The target is an F5/8 type C domain-containing protein from a Paenibacillus species.

Target sequence: MNQYRTLKYKTSTNPGSNETVNMPSIETAAWNNMRGKVVSNQTGTLNLQQSDDGTTWDTLTTVSISASTPVKFNEPCCAAYFRVQYVNGAIAATVFRLSIYADPYS

Starting nanobody, numbered sequentially along the chain: EVQLQESGGGLVQAGGSLRLSCAASGSLFRFLFTGWYRQAPGKQREVVAVINIGGIPDYVDSVKGRFTISRDNAKNTVYLQMNSLKPEDTAVYYCNVKFRANPDRQEWGKGTLVTVSS

Modelled complex:
């Protein structure tokens, strides 16, 4: 099967002070893992979440975000749905970039 | 149910230093963020400094270079070292946490008064 690494979501919308942002849900069917990159000019935390039903979400990995330091992730798909939850600190970001790619099975 | 106990406030002359402590009744790993806010008379409560679960700090511009937030995971305590204090820093300082299990939930300490005289 010829599948490619596929962009599933990208945003540059800045999170506000104390804002929790749930990115759109991504179906994991046919995908091996989700990988991506986050850059923010303020501190934050990145929760990599998966769900069997699209409504009850489990945080499987939490990543701490430093100001202006790119962070990458690579999360194996373990449930039917994947999403990123970004929890911004008390200081609103003015630079924010996030992208999520899905990798096919080999 | 987390309890937060602030200490270290007091009266200090401009240019002086104070160290605030916030002791939590449980593990700091329960929190995505721990921080210090302050409220001066007649003003809205404002953020001063925060530190995330990975130990990475952030500061408002008015305190950068003067204030340092840190955490001691073994003692479940967060500190705010305040140097080069100015009369504008006079306020009640509050400890705050943002829960890992529900990031929209917060808890606040009762506050500690810092007065900076000229």
């Amino acid at each position: 099967m010829n599948q490619y690494r596929t962009l599933k979501y990208k945003t540059s919308t800045n999170p506000g002070s104390n804002e929790t942002v749930n990115m759109p849900s991504i179906e994991t069917a046919a995908w091996n893992n989700m990988r991506g990159k986050v850059v923010s000019n303020q501190t934050g935390t990145l929760n990599l979440q998966q769900s069997d039903d699209g409504t009850t979400w489990d945080t499987l990995t939490t990543v701490s975000i430093s100001a202006s330091t790119p962070v990458k992730f690579n999360e194996p798909c373990c449930a039917a749905y994947f999403r990123v939850q970004y929890v911004n600190g008390a200081i609103a970001a003015t630079v924010f970039r996030l992208s999520i790619y899905a990798d096919p099975y080999s | 149910e987390v309890q937060l106990q602030e200490s270290g406030g007091g009266l200090v002359q401009a240019g002086g230093s104070l160290r605030l402590s916030c002791a939590a009744s449980g593990s700091l790993f329960r929190f995505l963020f721990t921080g210090w806010y302050r409220q001066a008379p007649g003003k809205q409560r404002e953020v001063v400094a925060v530190i995330n679960i990975g130990g990475i700090p952030d500061y408002v511009d008015s305190v950068k270079g003067r204030f340092t937030i840190s955490r001691d995971n073994a003692k479940n305590t967060v500190y705010l070292q305040m140097n080069s204090l100015k009369p504008e820093d006079t306020a009640v300082y509050y400890c705050n946490v943002k829960f890992r299990a529900n990031p929209d939930r917060q808890e606040w300490g009762k506050g500690t008064l810092v007065t900076v005289s000229s």

All structures and binding outcomes here are computed predictions, not measurements.

The first design is the D58→H variant, and the predicted verdict is a greatly impaired binder. In the starting nanobody, D58 of CDR2 hydrogen-bonds to the side chain and backbone of target T43 and lies against target I91. With histidine, the model finds no reliable binding mode. A bulkier, mostly neutral ring is probably a poor substitute for a compact carboxylate accepting hydrogen bonds.

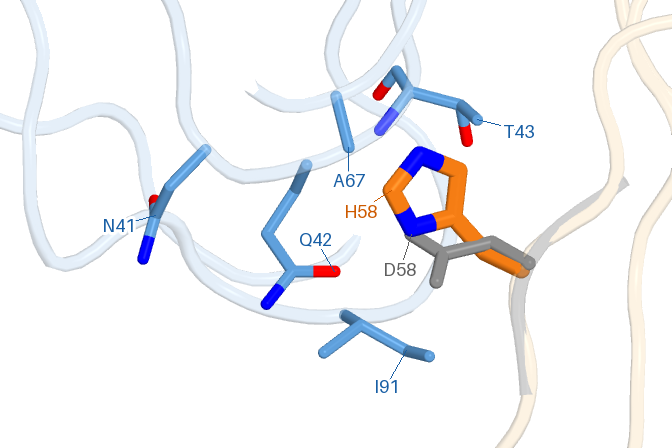
D58→H laid onto the earlier pose near target Q42, T43 and I91, with the old side chain gray, the new one orange and target residues blue. Throughout, dashed lines are the polar contacts of just the one model drawn; the text goes by what most predictions agree on, which may be fewer bonds.

Modeling suggests that, upon V50→Y in CDR2, the binder gains affinity. Valine only grazes target T43 and A90. Tyrosine rests against target T43, G89, A90 and I91 and hydrogen-bonds to the backbone of A90 and I91, while binder N52 also settles against T43. The ring appears to fill space that valine leaves empty and to bring a hydroxyl within reach of exposed backbone. This design becomes the baseline.

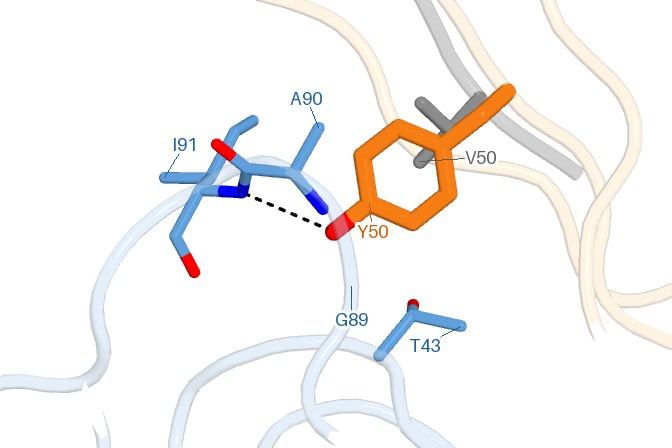
V50→Y with target T43, G89, A90 and I91.

With I53→F, also in CDR2, predicted binding suffers. Isoleucine skims target T45, T62 and S64. Phenylalanine makes firmer contact with T62, but binder I56 loses its packing on target T43. The surrounding loop, as it stands, may accommodate the ring only at a cost elsewhere. The baseline keeps I53.

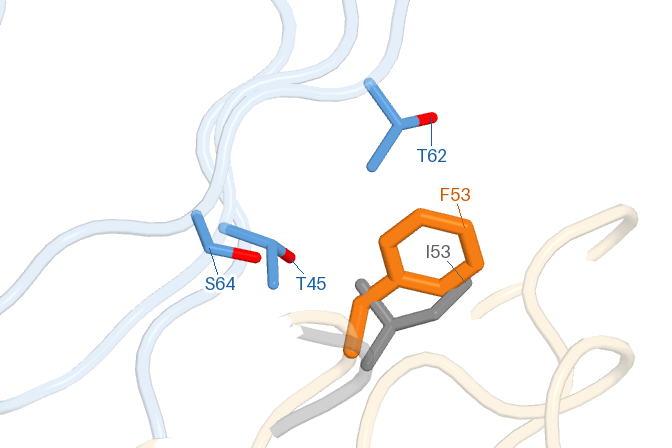
I53→F with target T45, T62 and S64.

For the F33→H variant, the computed verdict is a severely impaired binder. F33, in CDR1, covers target G44, T45, V87, N88 and G89, and no dependable pose emerges with histidine. The glycines leave this surface open to a broad, flat hydrophobic ring, so histidine may be too small and polar despite being aromatic.

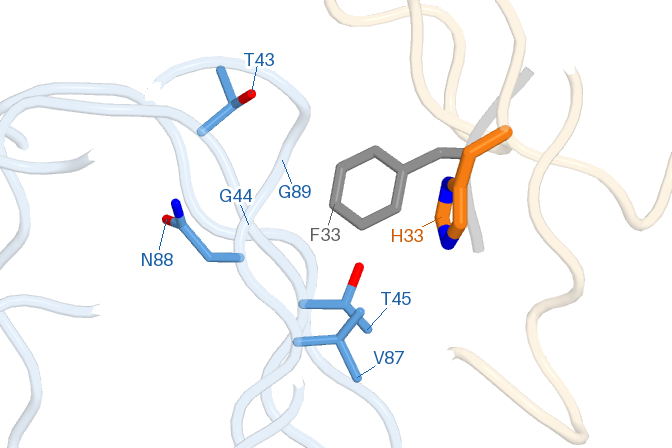
F33→H with target G44, T45, V87, N88 and G89.

Upon N52→T + I53→F + G54→D, the model has the binder gaining affinity. N52 lies against target T43 and hydrogen-bonds to the G44 backbone, whereas T52 packs against target T45 and S64 and hydrogen-bonds to S64. F53 meets target T62, and D54 hydrogen-bonds to S64 in place of the glycine's backbone bond. Binder Y50 trades its bonds to the target A90 and I91 backbone for one to the T43 backbone. Binder V47 reaches target I91, and binder D58 gives up its bond to the T43 side chain.

Since F53 alone is unfavorable, the gain presumably comes from the other replacements or from how all three fit together. All three enter the baseline.

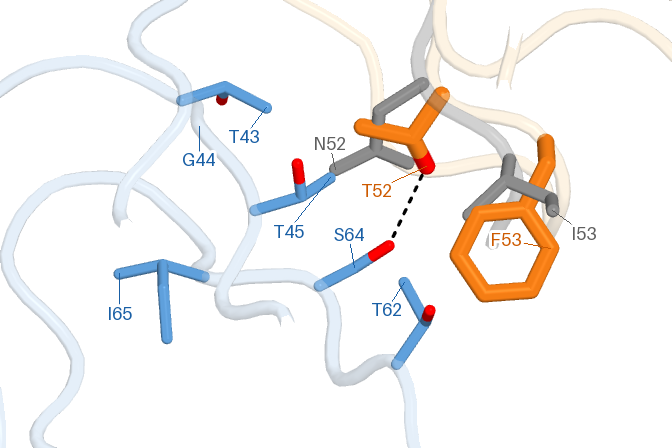
N52→T and I53→F with target T43, G44, T45, T62 and S64.

As for F53→R, binding is predicted to suffer. The ring's packing on target T62 gives way to glancing contact with T62 and S64, and binder V47 leaves target I91. Binder D54 gains packing on S64 and binder R100 a hydrogen bond to T62, apparently without compensating. In this remodeled loop, a ring seems to suit the threonine better than a flexible, charged chain, and F53 stays.

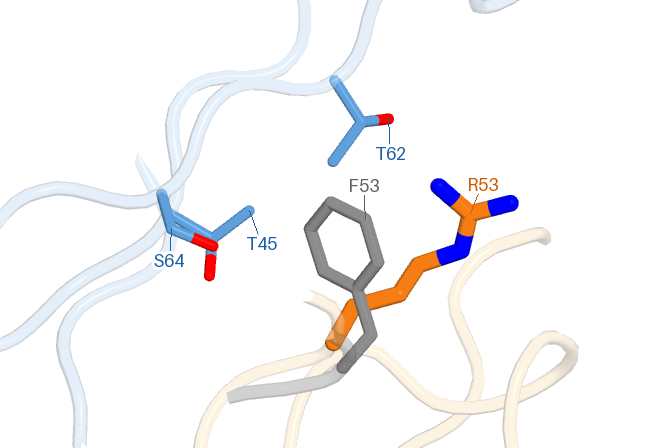
F53→R with target T45, T62 and S64.

The L32→M variant is predicted to be a much poorer binder. L32, in CDR1, sits against target T45 and V87, and with methionine the model cannot place the nanobody reliably. Both side chains are hydrophobic, so shape may be the issue, with the longer, unbranched one fitting this spot badly.

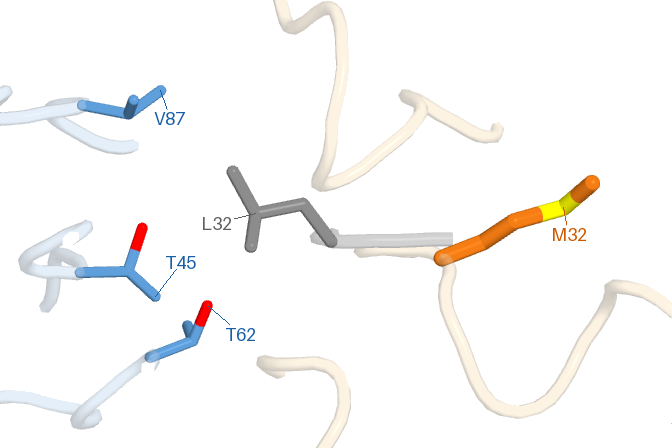
L32→M laid onto the baseline pose, with target T45, T62 and V87.

Modeling indicates that P57→S costs the binder much of its affinity. P57, in CDR2, hydrogen-bonds through its backbone to target T43, which serine only brushes. Binder V47, D58 and V60 all lose their packing on target I91, although D58 regains a bond to the T43 side chain. Proline's rigidity probably holds this stretch in the shape that presents those residues to the target.

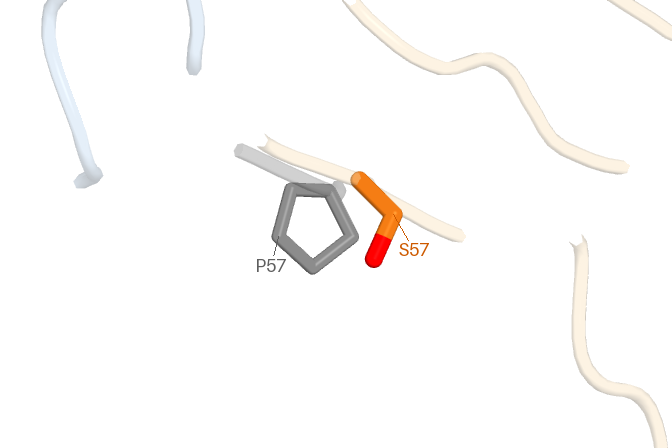
The P57→S replacement in the binder.

With F33→S, predicted binding suffers heavily. The ring's cover over target G44, T45 and V87 through G89 is removed, and no credible pose remains. A small hydroxyl side chain presumably leaves most of that patch bare.

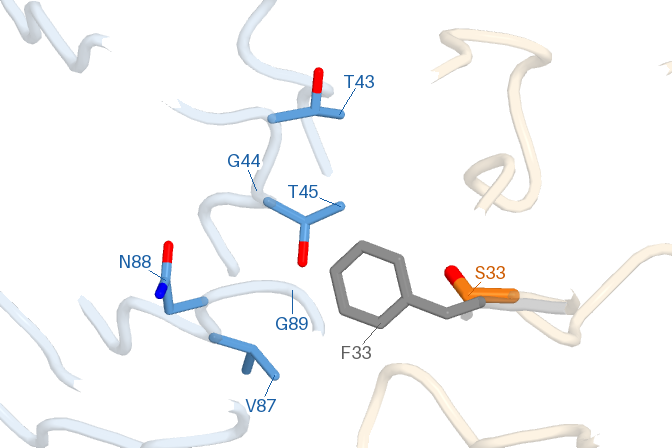
F33→S laid onto the baseline pose, with target G44, T45, V87, N88 and G89.

The computed verdict on Y50→R is a greatly impaired binder. Tyrosine packs against target T43, G89, A90 and I91 and bonds to the T43 backbone, while the arginine variant has no trustworthy pose. Arginine has the reach and can donate hydrogen bonds, but it likely fills the space less well and puts a charge against an uncharged surface.

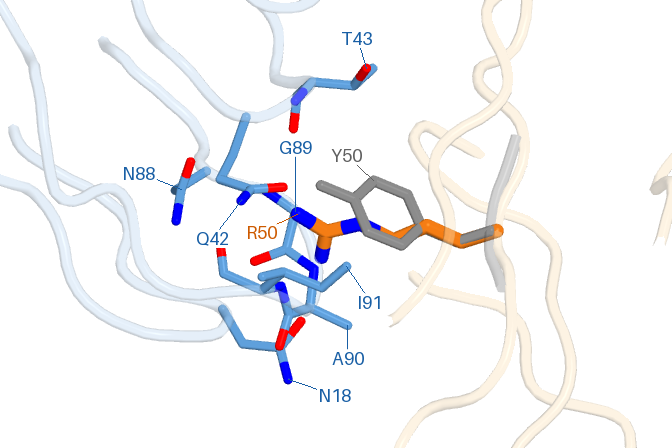
Y50→R laid onto the baseline pose, with target T43, G89, A90 and I91.

Upon D58→G, the modeled binder loses a great deal of affinity. The aspartate's bond to the target T43 backbone and its packing on T43 and I91 vanish, and glycine makes no lasting contact. The pose shifts, and binder V47 comes away from I91. Since both a larger residue and a smaller one fare badly, aspartate itself appears to help fix the binder's position.

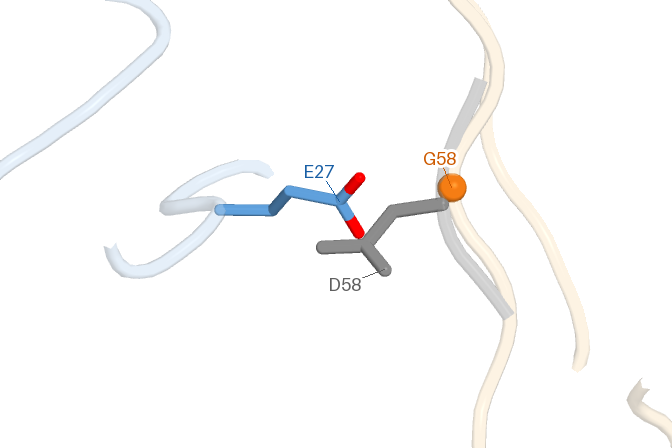
D58→G, with the old binder laid onto the new pose and target E27 drawn.

On the matter of F33→V, predicted binding drops sharply. Valine replaces the ring that spans target G44, T45 and V87 through G89, and the model settles on no convincing complex. Hydrophobic character alone is evidently insufficient without the ring's breadth.

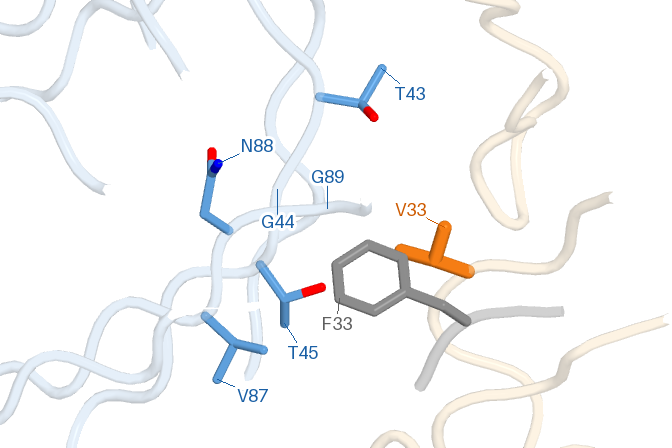
F33→V with target G44, T45, V87, N88 and G89.

For L32→S + Y50→F + I56→V, the predicted verdict is an impaired binder. S32 loses target V87 and only grazes T45. F50 keeps the tyrosine's packing but lacks the bond to the target T43 backbone, and V56 keeps the isoleucine's contacts with target T43, S64 and S66. Binder V47 and D58 leave target I91, while binder F53, D58 and R100 gain contacts with target S64, T43 and T62, respectively.

The reduced packing and missing hydroxyl are plausible costs, but they cannot be separated. A pose survives here with S32, which suggests that a smaller residue at this position is less disruptive than methionine.

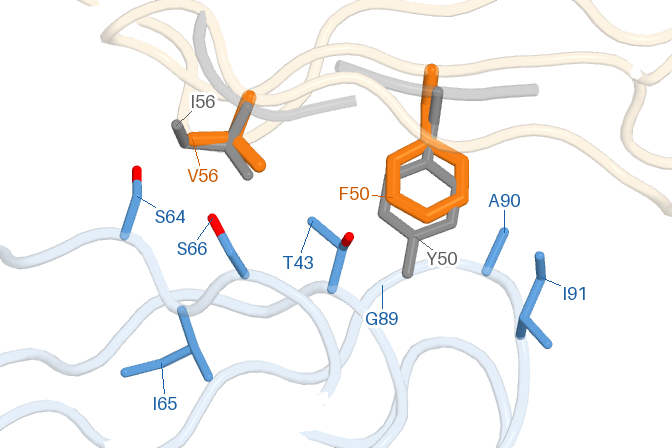
Y50→F and I56→V with target T43, S64, S66, G89, A90 and I91.

Modeling suggests that F53→Y + D58→N + P103→N strips the binder of much of its affinity. In the baseline, F53 meets target T62, D58 holds target T43 and I91, and P103 of CDR3 rests on target V87. The variant yields no reliable pose. Losing the carboxylate is a reasonable suspect given the other results at 58, though either accompanying replacement could contribute.

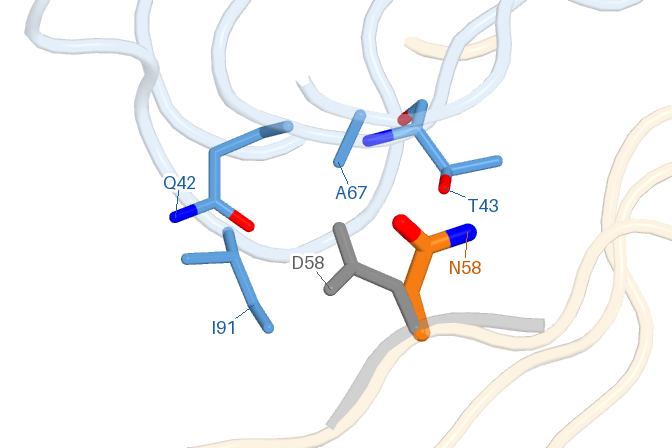
D58→N laid onto the baseline pose, with target Q42, T43, A67 and I91.

With L32→S + F33→N + K98→Y, binding is expected to suffer severely. The CDR1 pair that covers target T45 and V87 becomes small and polar, and CDR3 loses the lysine that hydrogen-bonds to the target N18 backbone. The model cannot position this variant with confidence. Removing F33 could be enough to explain that, so little is learned about K98.

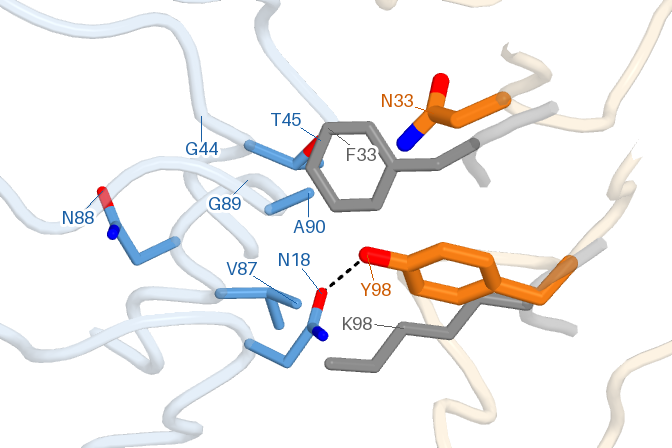
F33→N and K98→Y with target N18, G44, T45, V87 and G89.

The F33→I + Y59→F + R100→M variant is a much weaker binder by prediction. I33 retains only target T45 from the ring's wide footprint. F59 skims target I91 as tyrosine does, M100 loses arginine's light touch on target T62, and binder F53 gains packing on T45. The shrunken coverage at 33 is the likeliest cause, although it is not isolated here.

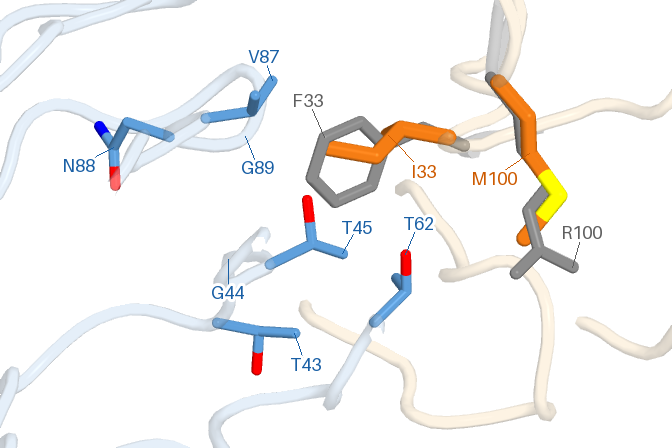
F33→I and R100→M with target G44, T45, T62, V87 and G89.

Upon P103→I, the modeled binder gains affinity. Proline rests on target V87, whereas isoleucine packs against target T20. Its branched hydrocarbon may pair well with the threonine's methyl group while binder L32 and F33 continue to cover V87, though the contacts alone do not show why the exchange pays. I103 joins the baseline.

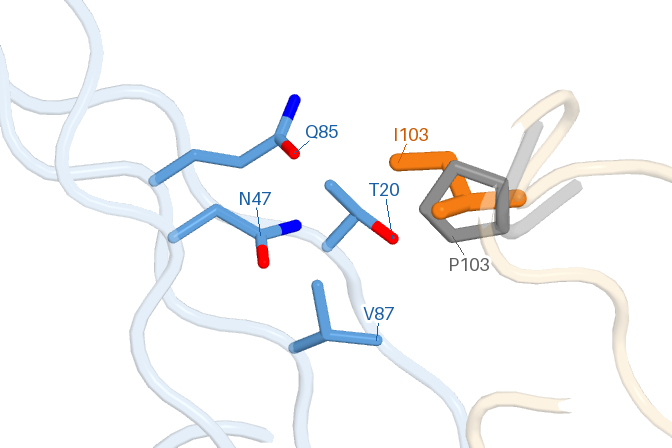
P103→I with target T20, N47, Q85 and V87.

When F33→S is made on this baseline, predicted binding again falls steeply. The packing across target G44, T45 and V87 through G89 is forfeited, and no dependable pose appears. I103 evidently cannot make up for the missing ring, and F33 stays.

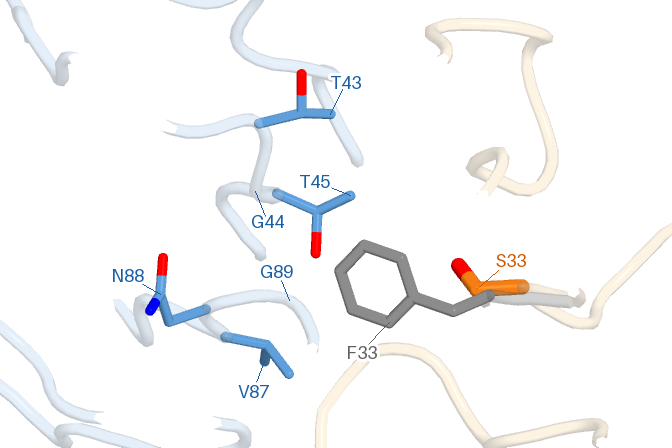
F33→S laid onto the baseline pose, with target G44, T45, V87, N88 and G89.

The best design carries V50→Y + N52→T + I53→F + G54→D + P103→I. It is predicted to bind far better than the starting nanobody, with a confidently modeled interface.

Final sequence: EVQLQESGGGLVQAGGSLRLSCAASGSLFRFLFTGWYRQAPGKQREVVAYITFDGIPDYVDSVKGRFTISRDNAKNTVYLQMNSLKPEDTAVYYCNVKFRANIDRQEWGKGTLVTVSS

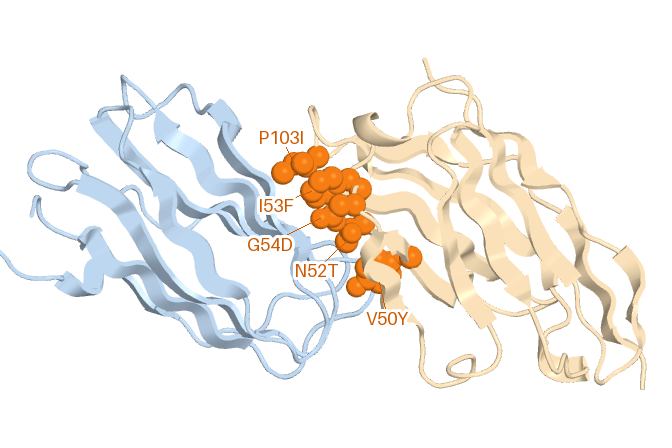
The final complex, with the target pale blue, the binder pale orange and the side chains that differ from the start as orange spheres.

On this target, the predictions favor broad rings laid over small, uncharged residues, supported by hydrogen bonds around target T43 and S64. The binder's phenylalanine at 33 covers target G44, T45 and V87 through G89, with leucine at 32 beside it. Tyrosine at 50 spans target T43 and G89 through I91, while proline at 57 and aspartate at 58 secure T43. Binder T52, F53 and D54 are favored as a set against target T45, T62 and S64, and isoleucine at 103 is favored against target T20. Binder I56 and K98 also make contacts, but neither is tested alone.

The predictions argue against smaller or more polar residues at binder position 33, methionine at 32, arginine at 50 or 53, and giving up P57 or D58. They also caution against judging a CDR2 replacement apart from its neighbors, since F53 is unfavorable alone yet belongs to the best design.